# Side-chain swaps in a nanobody directed at a helix-turn-helix protein

The target was a helix-turn-helix (HTH) domain-containing protein from Pasteurellaceae, and the sequence used may represent one domain of it. The site comprised a helical surface and adjoining loop residues.

Target sequence: MDNLKPNAEIYHNPSREYISRLLTELQQHMSTSQIAKRLGVNRSTIYNYLREETDQRFTPCPYAVQFTLEVLLKSLKD

Starting nanobody (VHH) sequence: QVQLVESGGGSVQAGGSLRLSCAASGTTSRISIMGWFRQAPGKEREGVAALEVSGGRTYYADSVKGRFTVSLDNAKNTVYLQMNSLKPEDTALYYCAADDIPLFDGDDPEKYKYWGQGTQVTVSA

Here is the predicted structure of the unmutated complex.
């Protein structure tokens, strides 16, 4: 993901596996509450990205949120 | 699909110790986190301690850090809470909780999918 321009048509991957990997890596540096604040969402919104697709509360992670997670993670790893 | 059964609650004088157990049964292979919450009368349920099953990360509320220890016996699918130096303010109904969302967040009851019925801990002055 280094120096890539954002493009939802190409890069959007809301899969539970991918989004949880981004979040787990971020959690080595920041709490779920801090991540939620940086994204401008509630913690429950983040949980909903990771629920089973059959759960009524499930929401696929939007690309804008995915991209913000990717940028946050890159900024921490230098 | 997962059932949680707590045990080990009771009454103890301040300064005493208790060990809580929570046995998980059912489709336990997907559980990512197990933990303990408590609720005193008139208060909201609060996170006490939690343990990441595969990674071993732990969470403790500030009010119990250094006094309580969470641990896991993988062979028995059982999480424990060792509670030392108990205080009257630790009096509460203690709940075991578990979840399968692959995100470590030990303090938020809204995250947890599975809950036990609770075991009472009473600490007298």
């Amino acid at each position: 993901m280094d120096n890539l321009k954002p493009n939802a048509e190409i890069y959007h991957n809301p899969s539970r596996e991918y989004i949880s990997r981004l979040l787990t890596e971020l959690q080595q540096h920041m709490s779920t509450s801090q991540i939620a604040k940086r994204l401008g969402v509630n913690r429950s919104t983040i949980y909903n990205y990771l629920r089973e697709e059959t759960d009524q509360r499930f929401t696929p992670c939007p690309y804008a949120v995915q991209f913000t997670l990717e940028v946050l993670l890159k900024s921490l790893k230098d | 699909q997962v059932q949680l059964v707590e045990s080990g609650g009771g009454s103890v004088q301040a300064g005493g110790s208790l060990r809580l157990s929570c046995a998980a049964s059912g489709t336990t292979s997907r559980i990512s986190i197990m933990g303990w919450f408590r609720q005193a009368p008139g208060k909201e349920r609060e996170g006490v301690a939690a343990l990441e099953v595969s990674g071993g990360r732990t969470y403790y509320a500030d009010s119990v850090k250094g006094r309580f220890t969470v641990s896991l016996d993988n062979a028995k699918n059982t999480v424990y809470l060792q509670m030392n130096s108990l205080k009257p303010e630790d009096t509460a109904l203690y709940y075991c909780a578990a979840d399968d969302i692959p995100l470590f967040d030990g303090d938020d009851p809204e995250k947890y999918k599975y809950w036990g019925q609770g075991t009472q801990v009473t600490v007298s002055a």

Residues were numbered sequentially along each chain, not by an antibody scheme. All structures and binding effects were computed, and experiments might show otherwise.

The starting binder engaged the site through its third complementarity-determining region (CDR3). Its Ile101 and Leu103 lay against target Tyr47 and Leu50, while its Asp105, Asp107 and Asp108 formed salt bridges with target Arg43. Each design was built from and compared with the reference, meaning the best sequence up to that point.

## 1. Ile101Leu and Asp107Asn

Ile101Leu and Asp107Asn, both in CDR3, decreased predicted affinity and were not retained. In the reference, binder Ile101 rested against target Tyr47, Leu50 and Arg51, and binder Asp107 paired with target Arg43. The variant had no reliable pose, so its contacts were unknown. Either the shifted branch point of leucine or the loss of a negative charge could have been responsible.

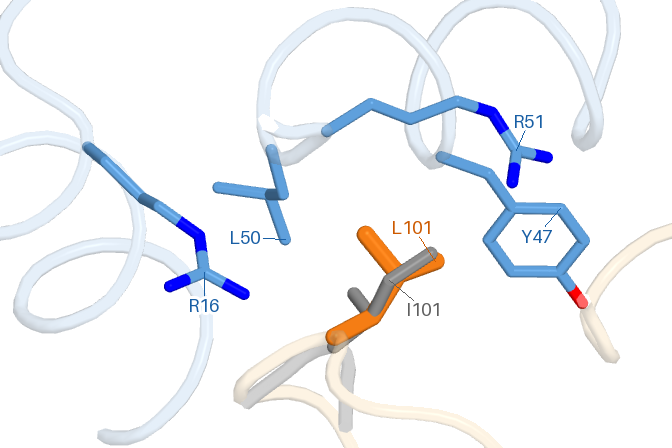
Binder Ile101Leu near target Arg16, Tyr47, Leu50 and Arg51, with the old side chain in gray, the new one in orange and target residues in blue. These views use one predicted model apiece and draw its polar contacts as dashes; the text follows the consensus of the predictions, so the two can differ.

## 2. Arg57Gln and Pro102Arg

Arg57Gln in CDR2 and Pro102Arg in CDR3 left predicted affinity about the same, and the reference stood. Binder position 57 lost a marginal contact with target Gln27. Binder Pro102 had packed against target Arg16 and Ser20, whereas the arginine made a backbone hydrogen bond with Ser20. These small losses and gains may have balanced.

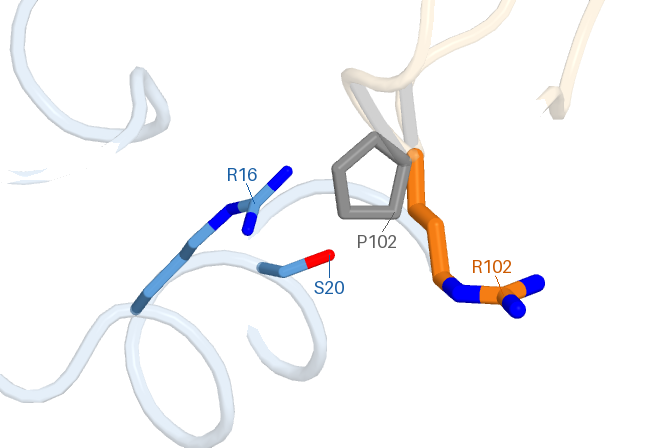
Binder Pro102Arg beside target Arg16 and Ser20.

## 3. Asp100Gln and Asp105Tyr

The CDR3 swaps Asp100Gln and Asp105Tyr were strongly disfavored by the calculation and were discarded. Binder Asp100 had made a backbone hydrogen bond with target Arg16. Binder Asp105 had paired with target Arg43 and met target Tyr47 through packing and a hydrogen bond. The variant could not be placed with confidence. Removing two charges or crowding position 105 with a ring were both plausible causes.

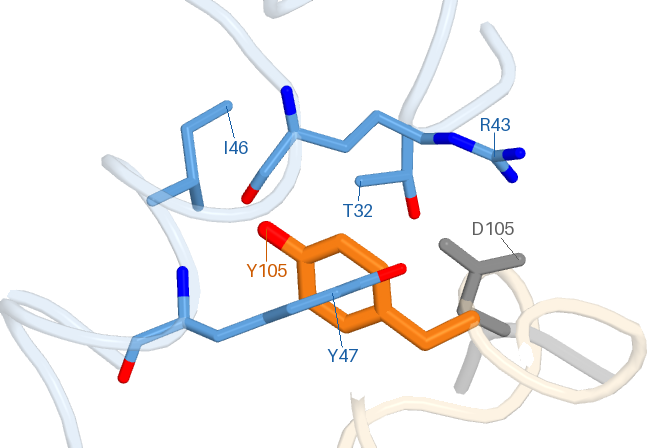
Binder Asp105Tyr laid onto the reference pose, with target Thr32, Arg43, Ile46 and Tyr47.

## 4. Val53Thr and Asp105Ala

For Val53Thr in CDR2 with Asp105Ala in CDR3, the predicted effect was neutral, and neither was kept. Binder position 53 made no persistent target contact in either form. Binder Ala105 gave up the salt bridge to target Arg43 and the hydrogen bond to Tyr47, but packed against target Thr32 and Tyr47. Binder Phe104 also gained a backbone hydrogen bond to Thr32. The carboxylate at 105 thus appeared dispensable here, perhaps because neighboring aspartates still served Arg43.

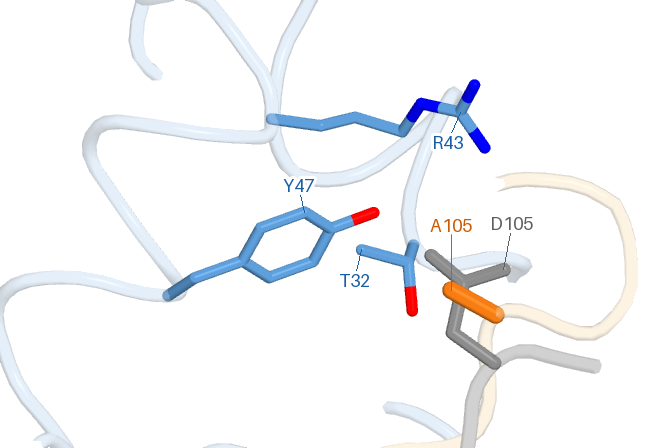
Binder Asp105Ala with target Thr32, Arg43 and Tyr47.

## 5. Leu103Val and Asp107Trp

With Leu103Val and Asp107Trp in CDR3, predicted affinity decreased sharply, leaving the reference in place. Binder Leu103 had lain among target Leu23, Gln27, Tyr47 and Leu50, and binder Asp107 had paired with target Arg43. No dependable structure emerged. Valine may have been too short to span that patch, and tryptophan offered bulk in place of a complementary charge.

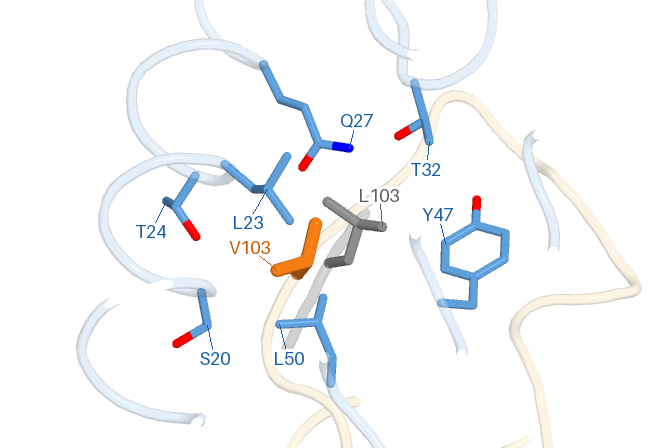
Binder Leu103Val among target residues including Leu23, Gln27, Tyr47 and Leu50.

## 6. Arg30Lys and Pro102Leu

Arg30Lys in CDR1 and Pro102Leu in CDR3 increased predicted affinity, and this design became the reference. Binder Arg30 had lacked a stable partner, whereas Lys30 formed a salt bridge with target Glu52. Binder Leu102 only grazed target Ser20 and Thr24, where proline had packed against Arg16 and Ser20. The new charge pair was the most visible gain, although releasing proline's backbone constraint might also have helped.

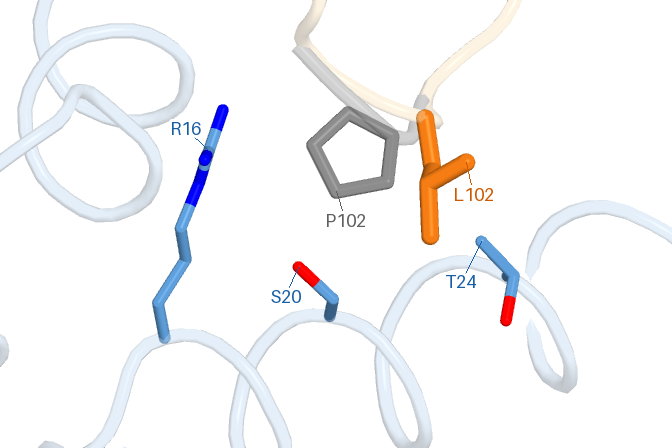
Binder Pro102Leu near target Arg16, Ser20 and Thr24.

## 7. Ile101Tyr and Lys113Arg

The CDR3 pair Ile101Tyr and Lys113Arg had a negative predicted effect and was dropped. Binder Ile101 had contacted target Tyr47, Leu50 and Arg51, while binder Lys113 had only brushed target Glu52, Asp55 and Arg57. The variant's placement was uncertain. A large ring may have fitted poorly where isoleucine sat, though a cost at 113 could not be excluded.

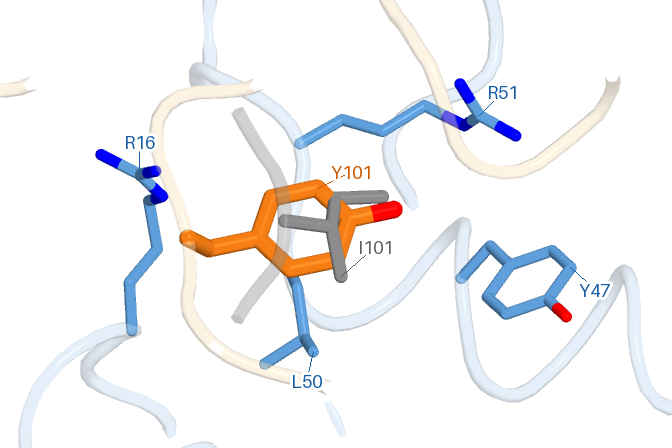
Binder Ile101Tyr with target Arg16, Tyr47, Leu50 and Arg51.

## 8. Phe104Ile and Asp105Gly

Phe104Ile and Asp105Gly, adjacent in CDR3, caused a large decrease in predicted affinity and were not adopted. The backbone of binder Phe104 had hydrogen-bonded to target Gln27 and Thr32, and binder Asp105 had engaged target Thr32, Arg43 and Tyr47. The new contacts could not be established. Since alanine had been tolerated at 105, charge loss alone seemed insufficient; glycine's flexibility or isoleucine's branching may have disturbed the loop.

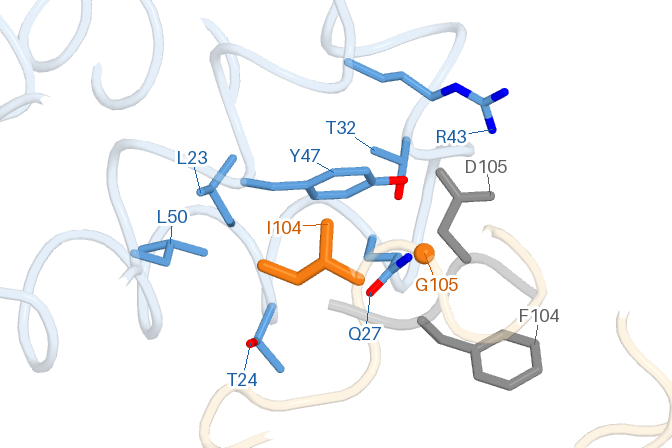
Binder Phe104Ile and Asp105Gly with target residues including Gln27, Thr32, Arg43 and Tyr47.

## 9. Leu103Val and Phe104Pro

When Leu103Val was combined with Phe104Pro in CDR3, the predicted effect was strongly negative, and the reference was unchanged. Binder Leu103 had packed against target Leu23, Gln27, Thr32 and Leu50, next to the backbone hydrogen bonds of binder Phe104. No reliable pose was obtained. Proline restricts the backbone and lacks an amide hydrogen, so it may have disrupted those bonds, while valine again offered less reach.

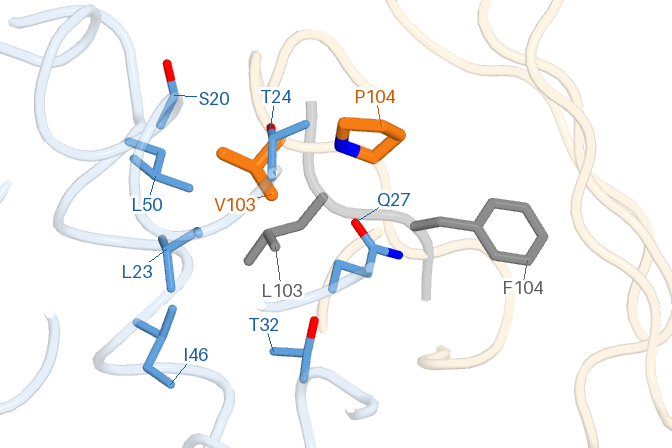
Binder Leu103Val and Phe104Pro with target residues including Leu23, Gln27, Thr32 and Leu50.

## 10. Ile101Gln and Lys113Tyr

Ile101Gln and Lys113Tyr in CDR3 were heavily disfavored by the calculation and were set aside. Binder Ile101 had sat against target Tyr47, Leu50 and Arg51, whereas binder Lys113 was peripheral. The variant's binding geometry remained unresolved. A polar amide probably suited the largely nonpolar contact at 101 poorly, but its effect was not isolated.

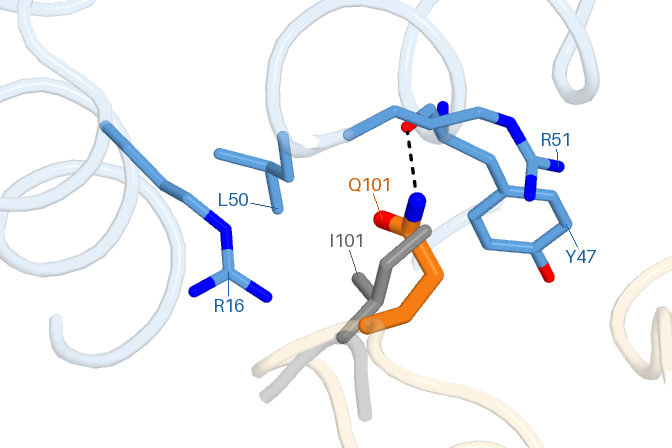
Binder Ile101Gln beside target Arg16, Tyr47, Leu50 and Arg51.

## 11. Ile101Leu and Asp108Ser

After the CDR3 swaps Ile101Leu and Asp108Ser, predicted affinity decreased, so neither was carried forward. Binder Asp108 had packed against target Arg43 and Tyr47, forming a salt bridge with the first and a hydrogen bond with the second. The variant gave no trustworthy pose, but serine could not have supplied that charge. Leucine at 101 had now appeared in two disfavored designs, suggesting that side-chain shape mattered there, although both also removed an aspartate.

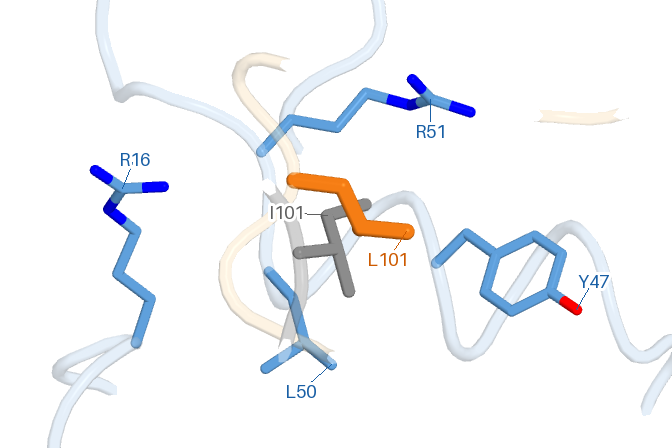
Binder Ile101Leu with target Arg16, Tyr47, Leu50 and Arg51.

## 12. Glu110Arg and Lys111Ala

Glu110Arg and Lys111Ala in CDR3 greatly increased predicted affinity, making this design the reference. Binder Arg110 kept the backbone hydrogen bond to target Arg51 and added packing against Tyr47, despite approaching the like-charged target Arg43. Binder Ala111 contacted Tyr47, as lysine had.

Elsewhere, binder Arg57 gained a hydrogen bond to target Gln27, and binder Leu102 settled against target Arg16. Binder Asp100 gained contact with target Glu52 but lost a salt bridge it had made with Arg16. Better packing across the interface may have outweighed the electrostatic costs, though neither swap could be credited alone.

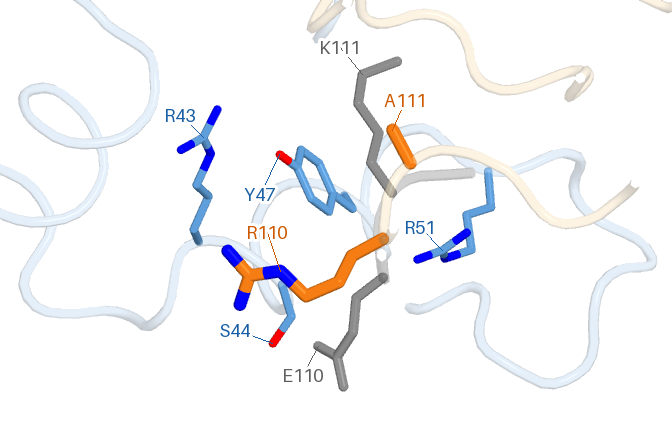
Binder Glu110Arg and Lys111Ala near target Arg43, Ser44, Tyr47 and Arg51.

## 13. Phe104Ala and Ala111Tyr

Phe104Ala with Ala111Tyr, both in CDR3, had a large negative predicted effect, and the reference stood. Binder Phe104 had made a backbone hydrogen bond to target Gln27, and binder Ala111 had touched target Tyr47. The variant could not be positioned reliably. Alanine can make the same backbone bond, so the phenyl ring may have supported the loop's shape; alternatively, tyrosine may have been too broad at 111.

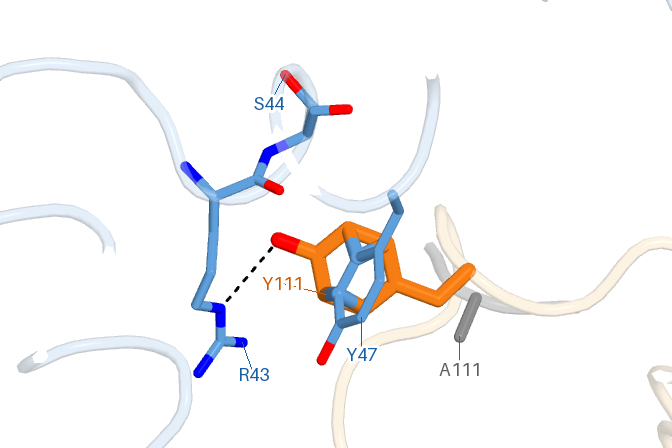
Binder Ala111Tyr with target Arg43, Ser44 and Tyr47.

## 14. Arg57Ser and Leu102Val

Arg57Ser in CDR2 and Leu102Val in CDR3 decreased predicted affinity markedly and were not retained. Binder Arg57 had hydrogen-bonded to target Gln27. Binder Leu102 had packed against target Arg16 and Glu17, with backbone hydrogen bonds to target Ser20 and Leu50. The resulting contacts were undetermined. Serine probably lacked the reach of arginine, and valine's branching close to the backbone may have strained the bonds at 102.

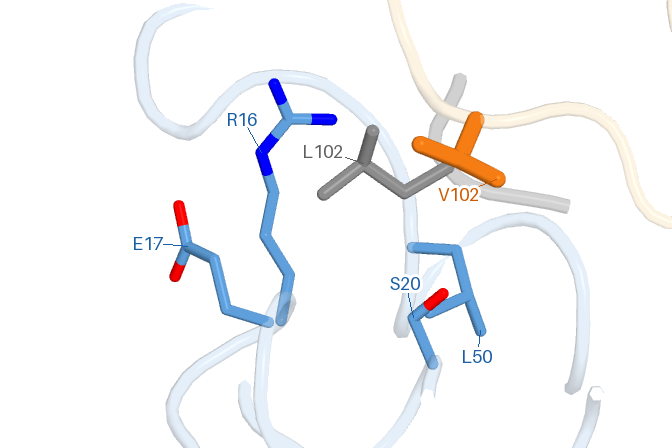
Binder Leu102Val laid onto the reference pose, with target Arg16, Glu17, Ser20 and Leu50.

## 15. Asp100Ile and Asp105Ile

Asp100Ile and Asp105Ile in CDR3 were strongly disfavored by the calculation and were dropped. Binder Ile100 preserved the backbone hydrogen bond with target Arg16 and the contact with Glu52. Binder Ile105 still lay against target Thr32 and Tyr47, but lost the hydrogen bonds to both and the salt bridge to Arg43. Binder Leu103 gained contact with target Gln27, while binder Ile101 lost contact with target Arg51.

Given the earlier tolerance of alanine at 105, the cost may have come from nonpolar bulk among polar partners, or from removing both charges together.

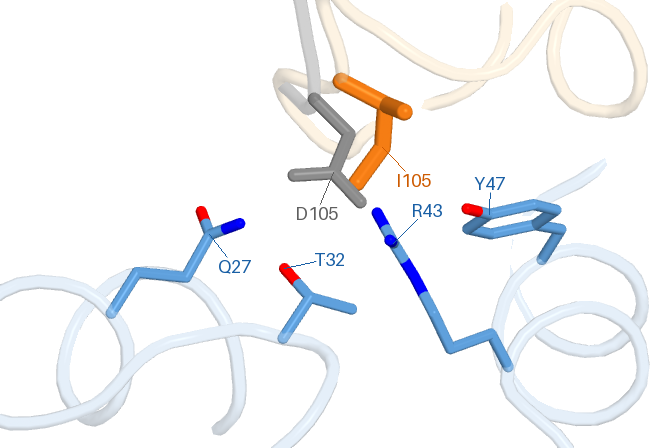
Binder Asp105Ile among target Gln27, Thr32, Arg43 and Tyr47.

## 16. Asp100Glu and Leu103Tyr

The CDR3 swaps Asp100Glu and Leu103Tyr had a positive predicted effect, and both entered the reference. Binder Tyr103 kept leucine's contacts with target Leu23, Tyr47 and Leu50, extended to Gln27 and Thr32, and hydrogen-bonded to Thr32. Binder Glu100 retained aspartate's contacts but brought its charge close to target Glu52, and binder Ile101 lost contact with target Arg51. Fuller coverage by the tyrosine was the likelier explanation, although the swaps were not tested separately.

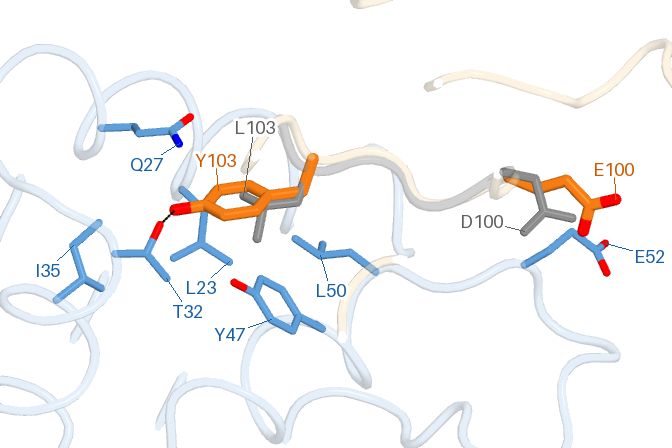
Binder Leu103Tyr and Asp100Glu with target residues including Leu23, Gln27, Thr32, Tyr47, Leu50 and Glu52.

## Final design and preferences of the site

Design 16 was the best overall, with a large increase in predicted affinity over the start and a confidently modelled interface. It carried Arg30Lys, Asp100Glu, Pro102Leu, Leu103Tyr, Glu110Arg and Lys111Ala.

Final sequence: QVQLVESGGGSVQAGGSLRLSCAASGTTSKISIMGWFRQAPGKEREGVAALEVSGGRTYYADSVKGRFTVSLDNAKNTVYLQMNSLKPEDTALYYCAADEILYFDGDDPRAYKYWGQGTQVTVSA

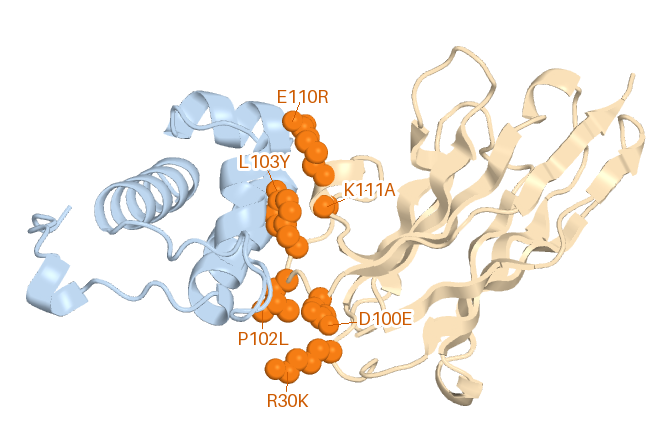
The whole final complex, with the target in pale blue, the binder in pale orange and side chains that differ from the start as orange spheres.

Because all swaps came in pairs, preferences at single positions remained inferences. The predictions favored a CDR3 that covered target Leu23, Tyr47 and Leu50, with isoleucine at binder position 101 and a large side chain at 103, preferably tyrosine with its capacity to hydrogen-bond. Binder Leu102 and Phe104 supplied backbone hydrogen bonds alongside. The favored designs kept acidic residues at binder positions 105, 107 and 108 facing target Arg43, and the best combined a long arginine at 110 with a small alanine at 111 against target Tyr47. At the edges, binder Lys30 and Arg57 offered long polar side chains to target Glu52 and Gln27, respectively.

The predictions disfavored designs that replaced binder Ile101 or Phe104, put valine at 102 or 103, removed the acid at 100, 107 or 108, or placed tyrosine at 111. At binder position 105, alanine was tolerated, whereas designs with glycine, isoleucine or tyrosine were strongly disfavored.